# Fitting an antibody to the strands of fluoroacetyl-CoA thioesterase

A tyrosine marked the site: an aromatic ring on a beta strand, with a phenylalanine and an isoleucine nearby and charged side chains around them. This surface belonged to the target, fluoroacetyl-CoA thioesterase from Bacteroidota, and the binder was an antibody Fv. All structures and binding outcomes here were predicted by computer, not measured.

Target sequence: MKKQLTTGIRGELSIIVTEKDTAARYGSGLIEVFATPAMIGLMEATAQQSVMSHLPPGSITLGTEVNIKHLKATPIGKKVICYSELKVVDGRRLEFSVQAFDEEGEIGCGTHTRFIVDKEKFINKLNTGK

Starting binder: VH: QVQLQESGPGLVKPSETLSLTCTVSGFSISEDKWHWVRQAPGKGLEWLGVIDDKGNAKYNTPFTSRLTISVDTSKNQFSLKLSSVTAADTAVYYCARQEVHPLSHWGQGTLVTVSS VL: EIVLTQSPDFQSVTPKEKVTITCRASQSVKNELHWYQQKPDQSPKLLIKHASRPASGIPSRFSGSGSGTDFTLTINSLEAEDAATYYCQQSKSKPWTFGQGTKLEIK

In silico complex, binder last:
């Protein structure tokens, strides 16, 4: 195991907003702007990827809570960068701060909770725990 | 790894046009915004302007009549032309990459001296 | 145009001391204030983005704080290699502007 799972681990991802990322496409709104659920998806991806190399082989994380504000609309074609920081490590529970910016400034912020699970064990329980 | 490198003549005569090119490697120029910043000897940093991949540029106010920034996406380069130069234009010229606001990557800088 | 005024212009400092540099904007830039370090004969290097986020690879002794018009760069326990000129820069509105710089020298 090359790296330790410690607080302060940071993640960073960016995207360019496309039609597939809009409120209109998601059905969460009527306008062709970056959808709140798409921003949440980016925030989850940023946090999830930031810790992947710090997990035991065969482990993954699953998202369990999102608590964010979406502060500003972002049009199609604009770049969004998302930051995460691991704030709490409590056994298998991980808590992150998340923040996103577009070219005009901050567009969203909040917290995200994930749990570490063994991928194969989790899938097996899903399939047999009727 | 993103790298930026300025190139062009280090000596320019007064009243002529200063011309520089920034070559970008490790990243496509079509995805971000690209800046020129200069620094006169012993002085602070002065923002000159920015260009996007579509050729839309904005210039600092004192330079709007003399400065042209252009982009060549096929060569992954952007360029600066400053016309009618004087000794006051002697400076180190930096190119820089904008990654959602901050200037995250800078070239090494090239000194341009305006002298007869 | 948004004017950024740094303080002090110059400071002679001893290693291991805490150093504070301020930047005041003539109008609110919210969190769109960034800090750069420039060592002699080198290009500027991004230190702090969006007021308080360290750039990748920046030592933990560097921190930023503030919002709106008043911003601070702090170096906790100064090291000899921190001798440099420090600039704040706002990206809230064009033209983008830099502070006049703060030069730190080692005693």
């Amino acid at each position: 195991m090359k790296k330790q799972l410690t607080t302060g681990i940071r993640g960073e991802l960016s995207i360019i907003v496309t039609e597939k990322d809009t409120a209109a496409r998601y059905g969460s709104g009527l306008i062709e702007v970056f959808a709140t659920p798409a921003m949440i998806g980016l925030m989850e991806a940023t946090a999830q990827q930031s810790v992947m190399s710090h997990l035991p082989p065969g482990s993954i994380t699953l998202g369990t809570e999102v608590n964010i504000k979406h502060l500003k609309a972002t049009p199609i074609g604009k770049k969004v960068i998302c930051y995460s920081e691991l704030k709490v490590v409590d056994g298998r529970r991980l808590e992150f701060s998340v923040q996103a910016f577009d070219e005009e400034g901050e567009i969203g912020c909040g917290t995200h909770t994930r749990f570490i699970v063994d991928k194969e064990k989790f899938i097996n329980k899903l399939n047999t725990g009727k | 790894q993103v790298q930026l490198q300025e190139s062009g003549p280090g000596l320019v005569k007064p009243s002529e046009t200063l011309s520089l090119t920034c070559t970008v490697s490790g990243f496509s120029i079509s995805e971000d915004k690209w800046h020129w910043v200069r620094q006169a000897p012993g002085k602070g940093l002065e923002w000159l302007g920015v260009i996007d991949d579509k050729g839309n540029a904005k210039y600092n106010t004192p330079f709007t009549s003399r400065l042209t920034i252009s982009v060549d996406t096929s060569k992954n380069q952007f360029s600066l032309k400053l016309s009618s130069v004087t000794a006051a234009d002697t400076a180190v010229y930096y190119c820089a990459r904008q990654e959602v606001h901050p200037l995250s990557h800078w070239g090494q800088g090239t000194l341009v001296t305006v002298s007869s | 145009e948004i004017v950024l005024t740094q303080s002090p212009d110059f400071q002679s400092v001893t290693p291991k001391e805490k150093v504070t540099i301020t930047c005041r904007a003539s109008q609110s830039v919210k969190n769109e204030l960034h800090w750069y370090q420039q060592k002699p004969d080198q290009s500027p290097k991004l230190l702090i983005k969006h007021a308080s986020r360290p750039a990748s690879g920046i030592p933990s002794r560097f921190s930023g704080s503030g919002s709106g018009t008043d911003f601070t760069l702090t170096i906790n326990s100064l090291e000899a290699e921190d001798a440099a000129t420090y600039y704040c820069q706002q990206s809230k509105s064009k033209p983008w502007t830099f502070g006049q710089g703060t030069k730190l020298e080692i005693k």

HC and LC mark the binder's heavy and light chains, and residues with neither label belong to the target. Numbering is sequential along each chain, not by an antibody scheme. Each candidate was built on and compared with the current lead, initially the starting binder.

## Candidate 1

In our computational screen, swapping HC glutamine 98 to serine and LC glutamate 32 to tyrosine was predicted to weaken binding. HC Gln98 had made no steady contact, and LC Glu32 had only grazed Phe101, Gly105 and Glu106. The candidate could not be placed reliably on the target, and those sparse contacts did not explain the loss.

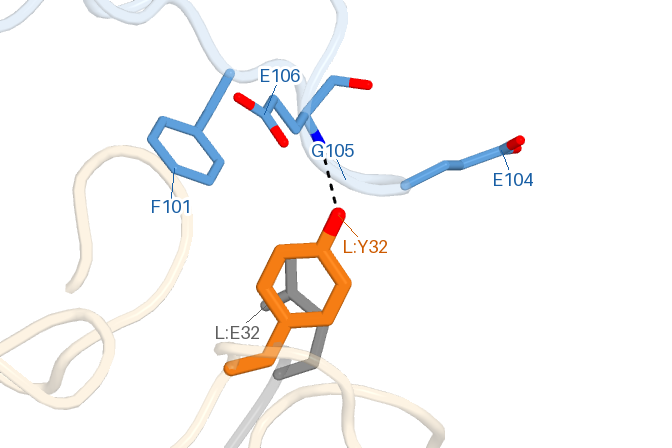
LC glutamate 32 to tyrosine near Phe101 and Glu106, with the old side chain gray, the new one orange and target residues blue. In every panel, a dashed line is a polar contact in that particular model; the text follows the consensus of the predictions, so the two can differ.

## Candidate 2

With HC glutamate 31 to isoleucine, HC histidine 101 to tyrosine and LC histidine 50 to tyrosine, predicted binding went down. HC Glu31 had merely brushed Ile16, but HC His101 had hydrogen-bonded to the backbone of Asp102 and Glu103, and LC His50 had rested against Tyr83 and Phe101. Larger rings may have fitted poorly, though no dependable structure emerged to show it.

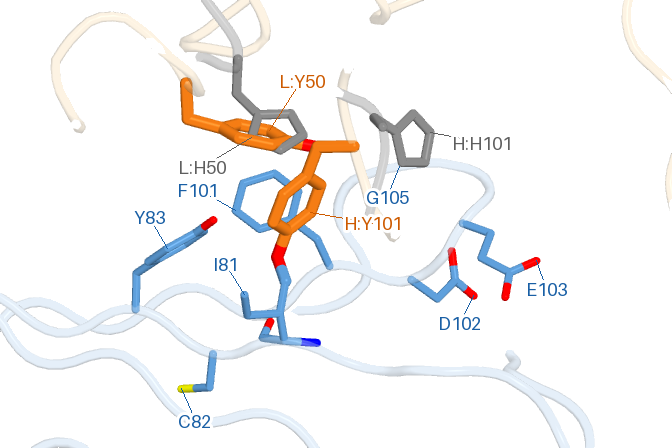
HC histidine 101 to tyrosine and LC histidine 50 to tyrosine, with Tyr83, Phe101, Asp102 and Glu103.

## Candidate 3

Changing HC lysine 33 to glutamate, LC asparagine 31 to tyrosine and LC arginine 53 to leucine hurt modelled binding. LC Asn31 had touched Phe101, and LC Arg53 had touched Tyr83. HC Lys33 had formed a salt bridge with Glu103, so reversing its charge plausibly brought repulsion, although the new arrangement was uncertain.

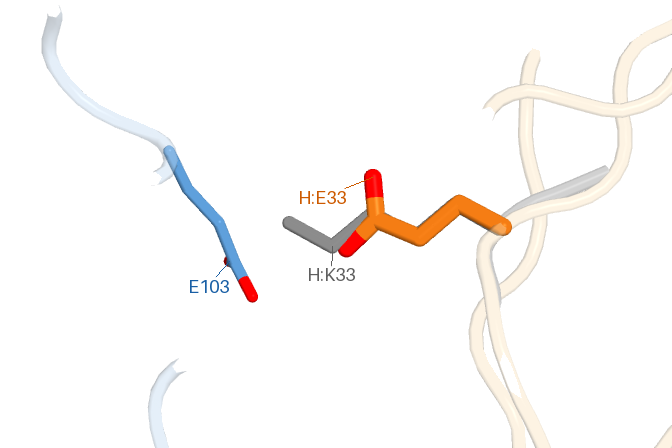
HC lysine 33 to glutamate beside Glu103, with the candidate laid onto the current lead's pose.

## Candidate 4

HC aspartate 32 to glycine and LC lysine 49 to histidine were expected to leave the binder holding the target less tightly. Both removed a salt-bridging side chain: HC Asp32 had paired with Lys79, and LC Lys49, a framework residue, with Glu12. Either loss could have mattered, but the new contacts were unresolved. The starting binder remained the current lead.

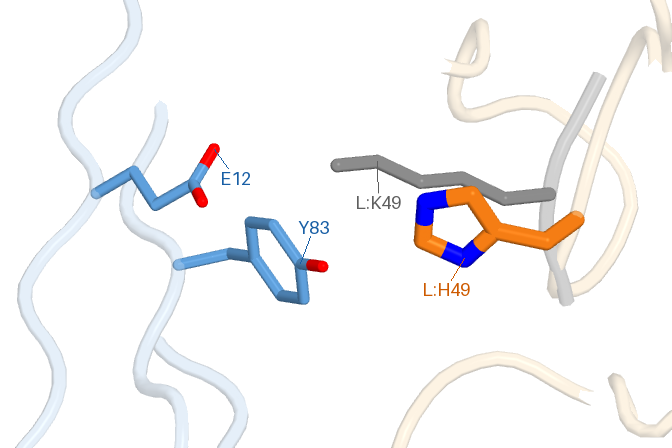
LC lysine 49 to histidine, with Glu12 and Tyr83.

## Candidate 5

HC glutamate 99 to aspartate with LC arginine 53 to tyrosine was favorable for predicted binding. In CDR-H3, HC Glu99 had sat near the like-charged Glu12, whereas the shorter aspartate lightly touched Lys79 and Glu103. In CDR-L2, LC Tyr53 kept the packing against Tyr83 and added a hydrogen bond to Gln99. Reduced repulsion, the new bond or both may have helped, and both swaps were carried forward.

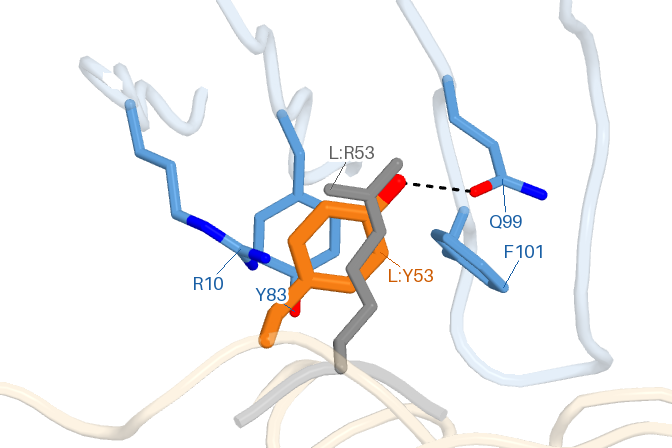
LC arginine 53 to tyrosine among Arg10, Tyr83, Gln99 and Phe101.

## Candidate 6

In the screen, HC glutamate 31 to glutamine, LC glutamate 32 to tyrosine and LC lysine 49 to histidine were predicted to weaken binding greatly. HC Glu31 had lacked a steady partner, LC Glu32 had lain against Gly105, and LC Lys49 had engaged Glu12 and Tyr83. No trustworthy complex resulted, but histidine, short and mostly uncharged, seemed a poor partner for Glu12.

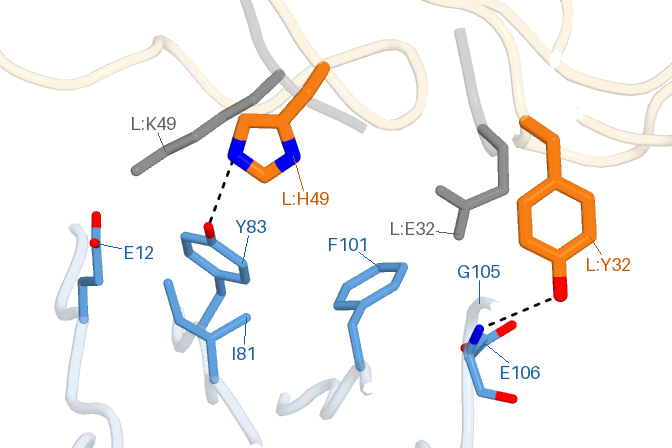
LC glutamate 32 to tyrosine and LC lysine 49 to histidine, with Glu12, Tyr83, Phe101 and Gly105.

## Candidate 7

With LC tyrosine 53 to tryptophan, computed binding went up. Tryptophan preserved the Tyr83 packing and the Gln99 hydrogen bond while also reaching Ser84 and Glu85. Its broader ring probably helped by covering more of the strand while still offering a hydrogen-bond donor. This candidate became the current lead.

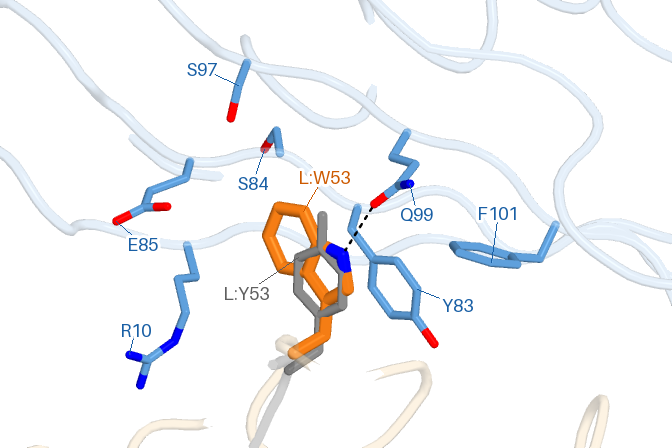
LC tyrosine 53 to tryptophan, with Tyr83, Ser84, Glu85 and Gln99.

## Candidate 8

Changing HC aspartate 53 to glutamine, LC lysine 49 to tyrosine and LC histidine 50 to glutamate hurt predicted binding badly. HC Asp53 had made no lasting contact. The LC swaps removed Glu12's positive partner and put an acid where histidine had met Tyr83 and Phe101. That shift toward negative charge may have been costly, though the bound geometry stayed unclear.

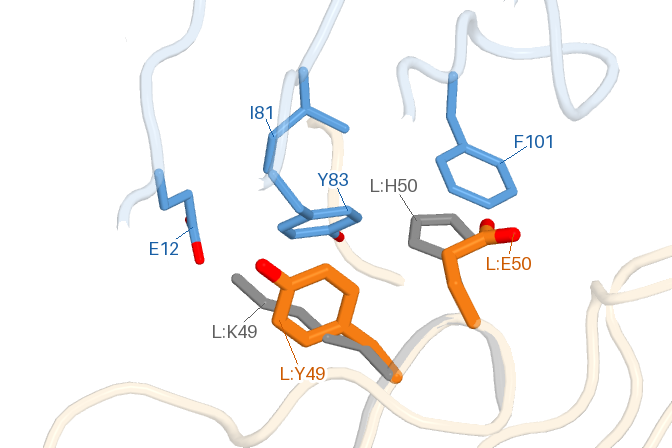
LC lysine 49 to tyrosine and LC histidine 50 to glutamate, laid onto the current lead's pose near Glu12, Tyr83 and Phe101.

## Candidate 9

HC valine 100 to phenylalanine and LC tryptophan 53 to tyrosine were expected to leave the binder holding far less tightly. HC Val100 had nestled against Lys79, Ile81 and Asp102, and the candidate found no convincing placement. Since the LC swap only restored candidate 5's tyrosine, the size of the drop suggested that phenylalanine was too bulky here.

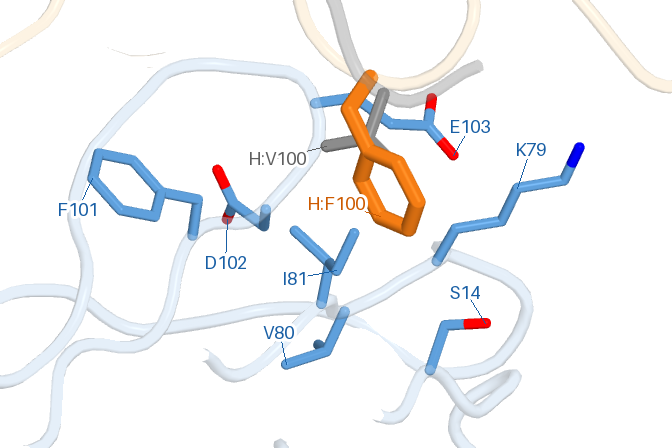
HC valine 100 to phenylalanine among Lys79, Ile81, Phe101 and Asp102.

## Candidate 10

LC lysine 49 to phenylalanine was strongly unfavorable for modelled binding. Lysine had offered both a hydrocarbon stem to Tyr83 and a positive tip to Glu12, and phenylalanine could not supply the charge. Although the new contacts were undetermined, this lone swap pointed to the salt bridge, consistent with every earlier replacement of this lysine.

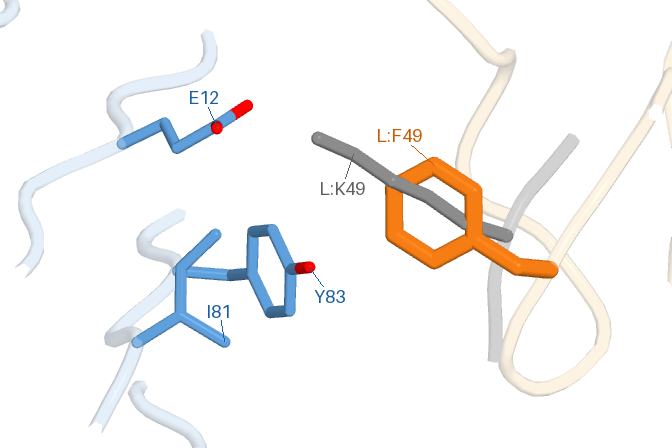
LC lysine 49 to phenylalanine, with Glu12, Ile81 and Tyr83.

## Candidate 11

In our screen, HC aspartate 99 to glutamate and LC histidine 50 to aspartate were predicted to weaken binding sharply. HC Glu99 still skimmed Lys79, and LC Asp50 kept the hydrogen bond to Tyr83 and the packing against Tyr83 and Phe101. Elsewhere, LC Asn31 lost a hydrogen bond to Glu106, while HC His101 gained contact with Phe101 and Gly105. These shifts hardly explained the drop; burying a charge against aromatic rings was one possible cause.

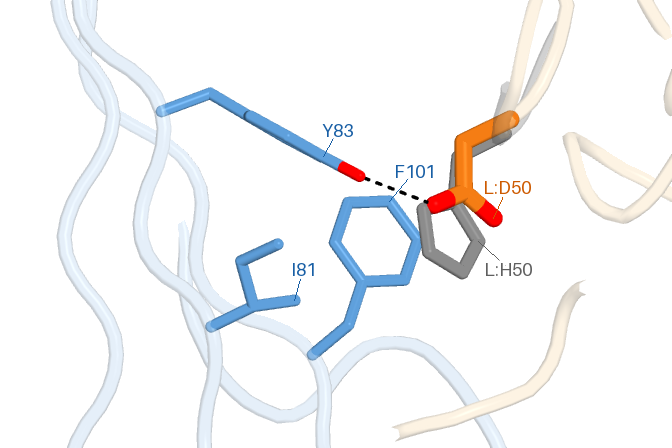
LC histidine 50 to aspartate, with Ile81, Tyr83 and Phe101.

## Candidate 12

With LC tryptophan 53 to methionine, predicted binding fell steeply. Tryptophan had covered Tyr83, Ser84 and Glu85 and hydrogen-bonded to Gln99. The candidate's position was uncertain, but flexible methionine presumably replaced neither the flat ring nor its hydrogen bond.

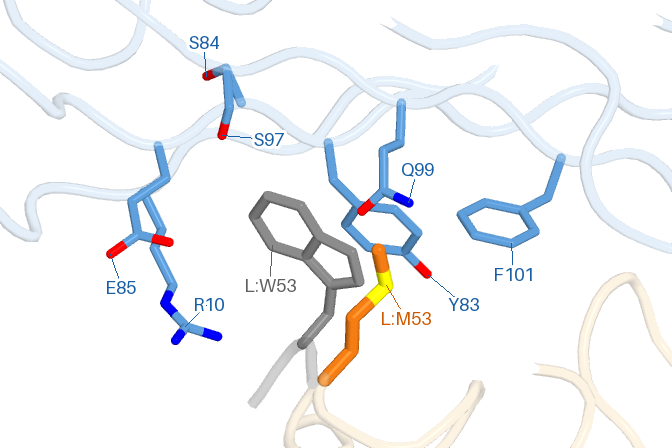
LC tryptophan 53 to methionine, with Tyr83, Ser84, Glu85 and Gln99.

## Candidate 13

Changing HC aspartate 32 to isoleucine, LC histidine 50 to valine and LC proline 54 to valine helped computed binding. LC Val50 still lay against Tyr83 and Phe101, while HC His101 took over hydrogen bonding to Tyr83. HC Gln98 gained a hydrogen bond to the Glu103 backbone, and HC Lys33 settled against that residue.

There were losses too: HC Ile32 gave up the Lys79 salt bridge, LC Val54 the Arg10 contact, LC Asn31 its contacts with Phe101 and Glu106, and LC Trp53 its contact with Ser84. The rearrangement apparently outweighed these, though no single swap could be credited. All three entered the current lead.

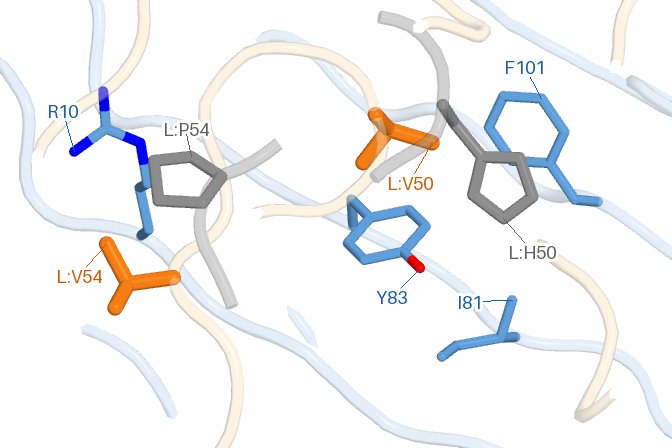
LC histidine 50 to valine and LC proline 54 to valine, with Arg10, Ile81, Tyr83 and Phe101.

## Candidate 14

LC lysine 30 to aspartate and LC tryptophan 53 to tyrosine were expected to leave the binder holding about as tightly. LC Asp30 lost lysine's salt bridge to Glu106. LC Tyr53, like tryptophan in this setting, leaned on Arg10 and Tyr83, but hydrogen-bonded to the backbone of Ser84 instead of Gly11. Either both swaps mattered little or their effects offset each other. Neither was kept.

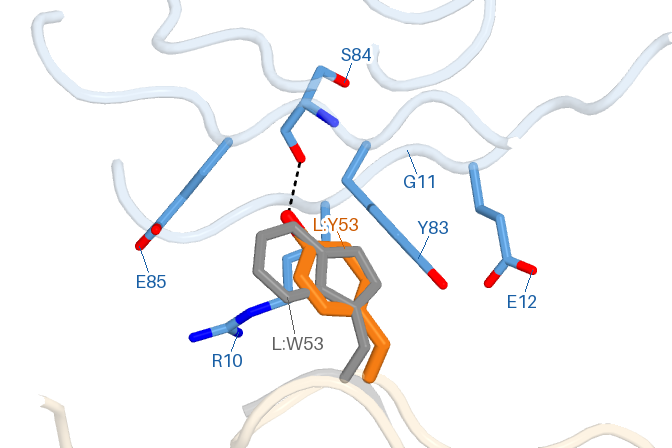
LC tryptophan 53 to tyrosine, with Arg10, Gly11, Tyr83 and Ser84.

## Candidate 15

LC valine 50 to phenylalanine was highly unfavorable for predicted binding. The ring still touched Tyr83 and Phe101, but HC His101 lost its hold on Tyr83 and instead met Asp102, Glu103 and Gly105. HC Lys33 also stopped packing against Glu103. The larger side chain probably crowded the HC histidine out of place.

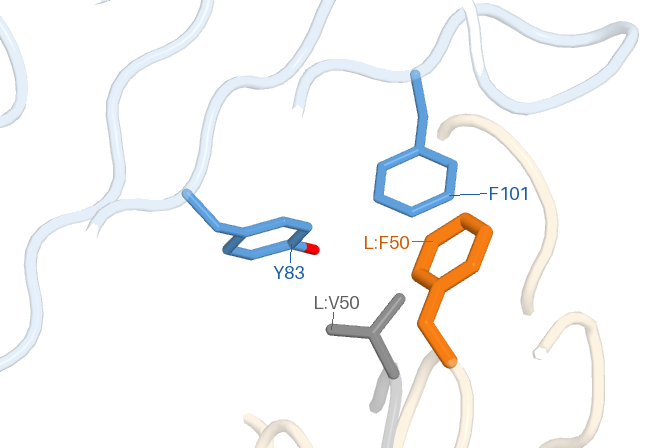
LC valine 50 to phenylalanine, with Tyr83 and Phe101.

## The final design and what the target favored

Candidate 13 was the best overall, with far better predicted binding than the start. It carried HC Ile32, HC Asp99, LC Val50, LC Trp53 and LC Val54.

Final binder: VH: QVQLQESGPGLVKPSETLSLTCTVSGFSISEIKWHWVRQAPGKGLEWLGVIDDKGNAKYNTPFTSRLTISVDTSKNQFSLKLSSVTAADTAVYYCARQDVHPLSHWGQGTLVTVSS VL: EIVLTQSPDFQSVTPKEKVTITCRASQSVKNELHWYQQKPDQSPKLLIKVASWVASGIPSRFSGSGSGTDFTLTINSLEAEDAATYYCQQSKSKPWTFGQGTKLEIK

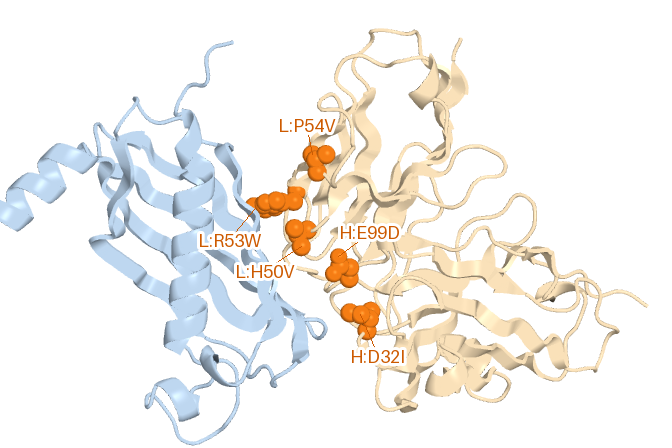
The whole final complex, with the target pale blue, the binder pale orange and side chains that differ from the start as orange spheres.

The predictions favored covering Tyr83, Phe101 and Ile81 with side chains of the appropriate size. In the confidently modelled final interface, compact valines at LC 50 and HC 100 lay on this patch, and HC His101 hydrogen-bonded to Tyr83. LC 53 did best with an aromatic ring able to hydrogen-bond: tryptophan beat tyrosine in the direct comparison, though candidate 14 suggested that the margin might depend on context.

Around the patch, the predictions favored complementary charges, above all LC Lys49 opposite Glu12. HC Lys33 paired with Glu104, HC Asp53 with Lys78, HC Asp99 with Lys79 and LC Lys30 with Glu106, but none of these was tested alone, and the last appeared dispensable. The predictions argued most clearly against replacing LC Lys49, phenylalanine at LC 50 and methionine at LC 53, and more tentatively against an acid at LC 50 or a bulky ring at HC 100.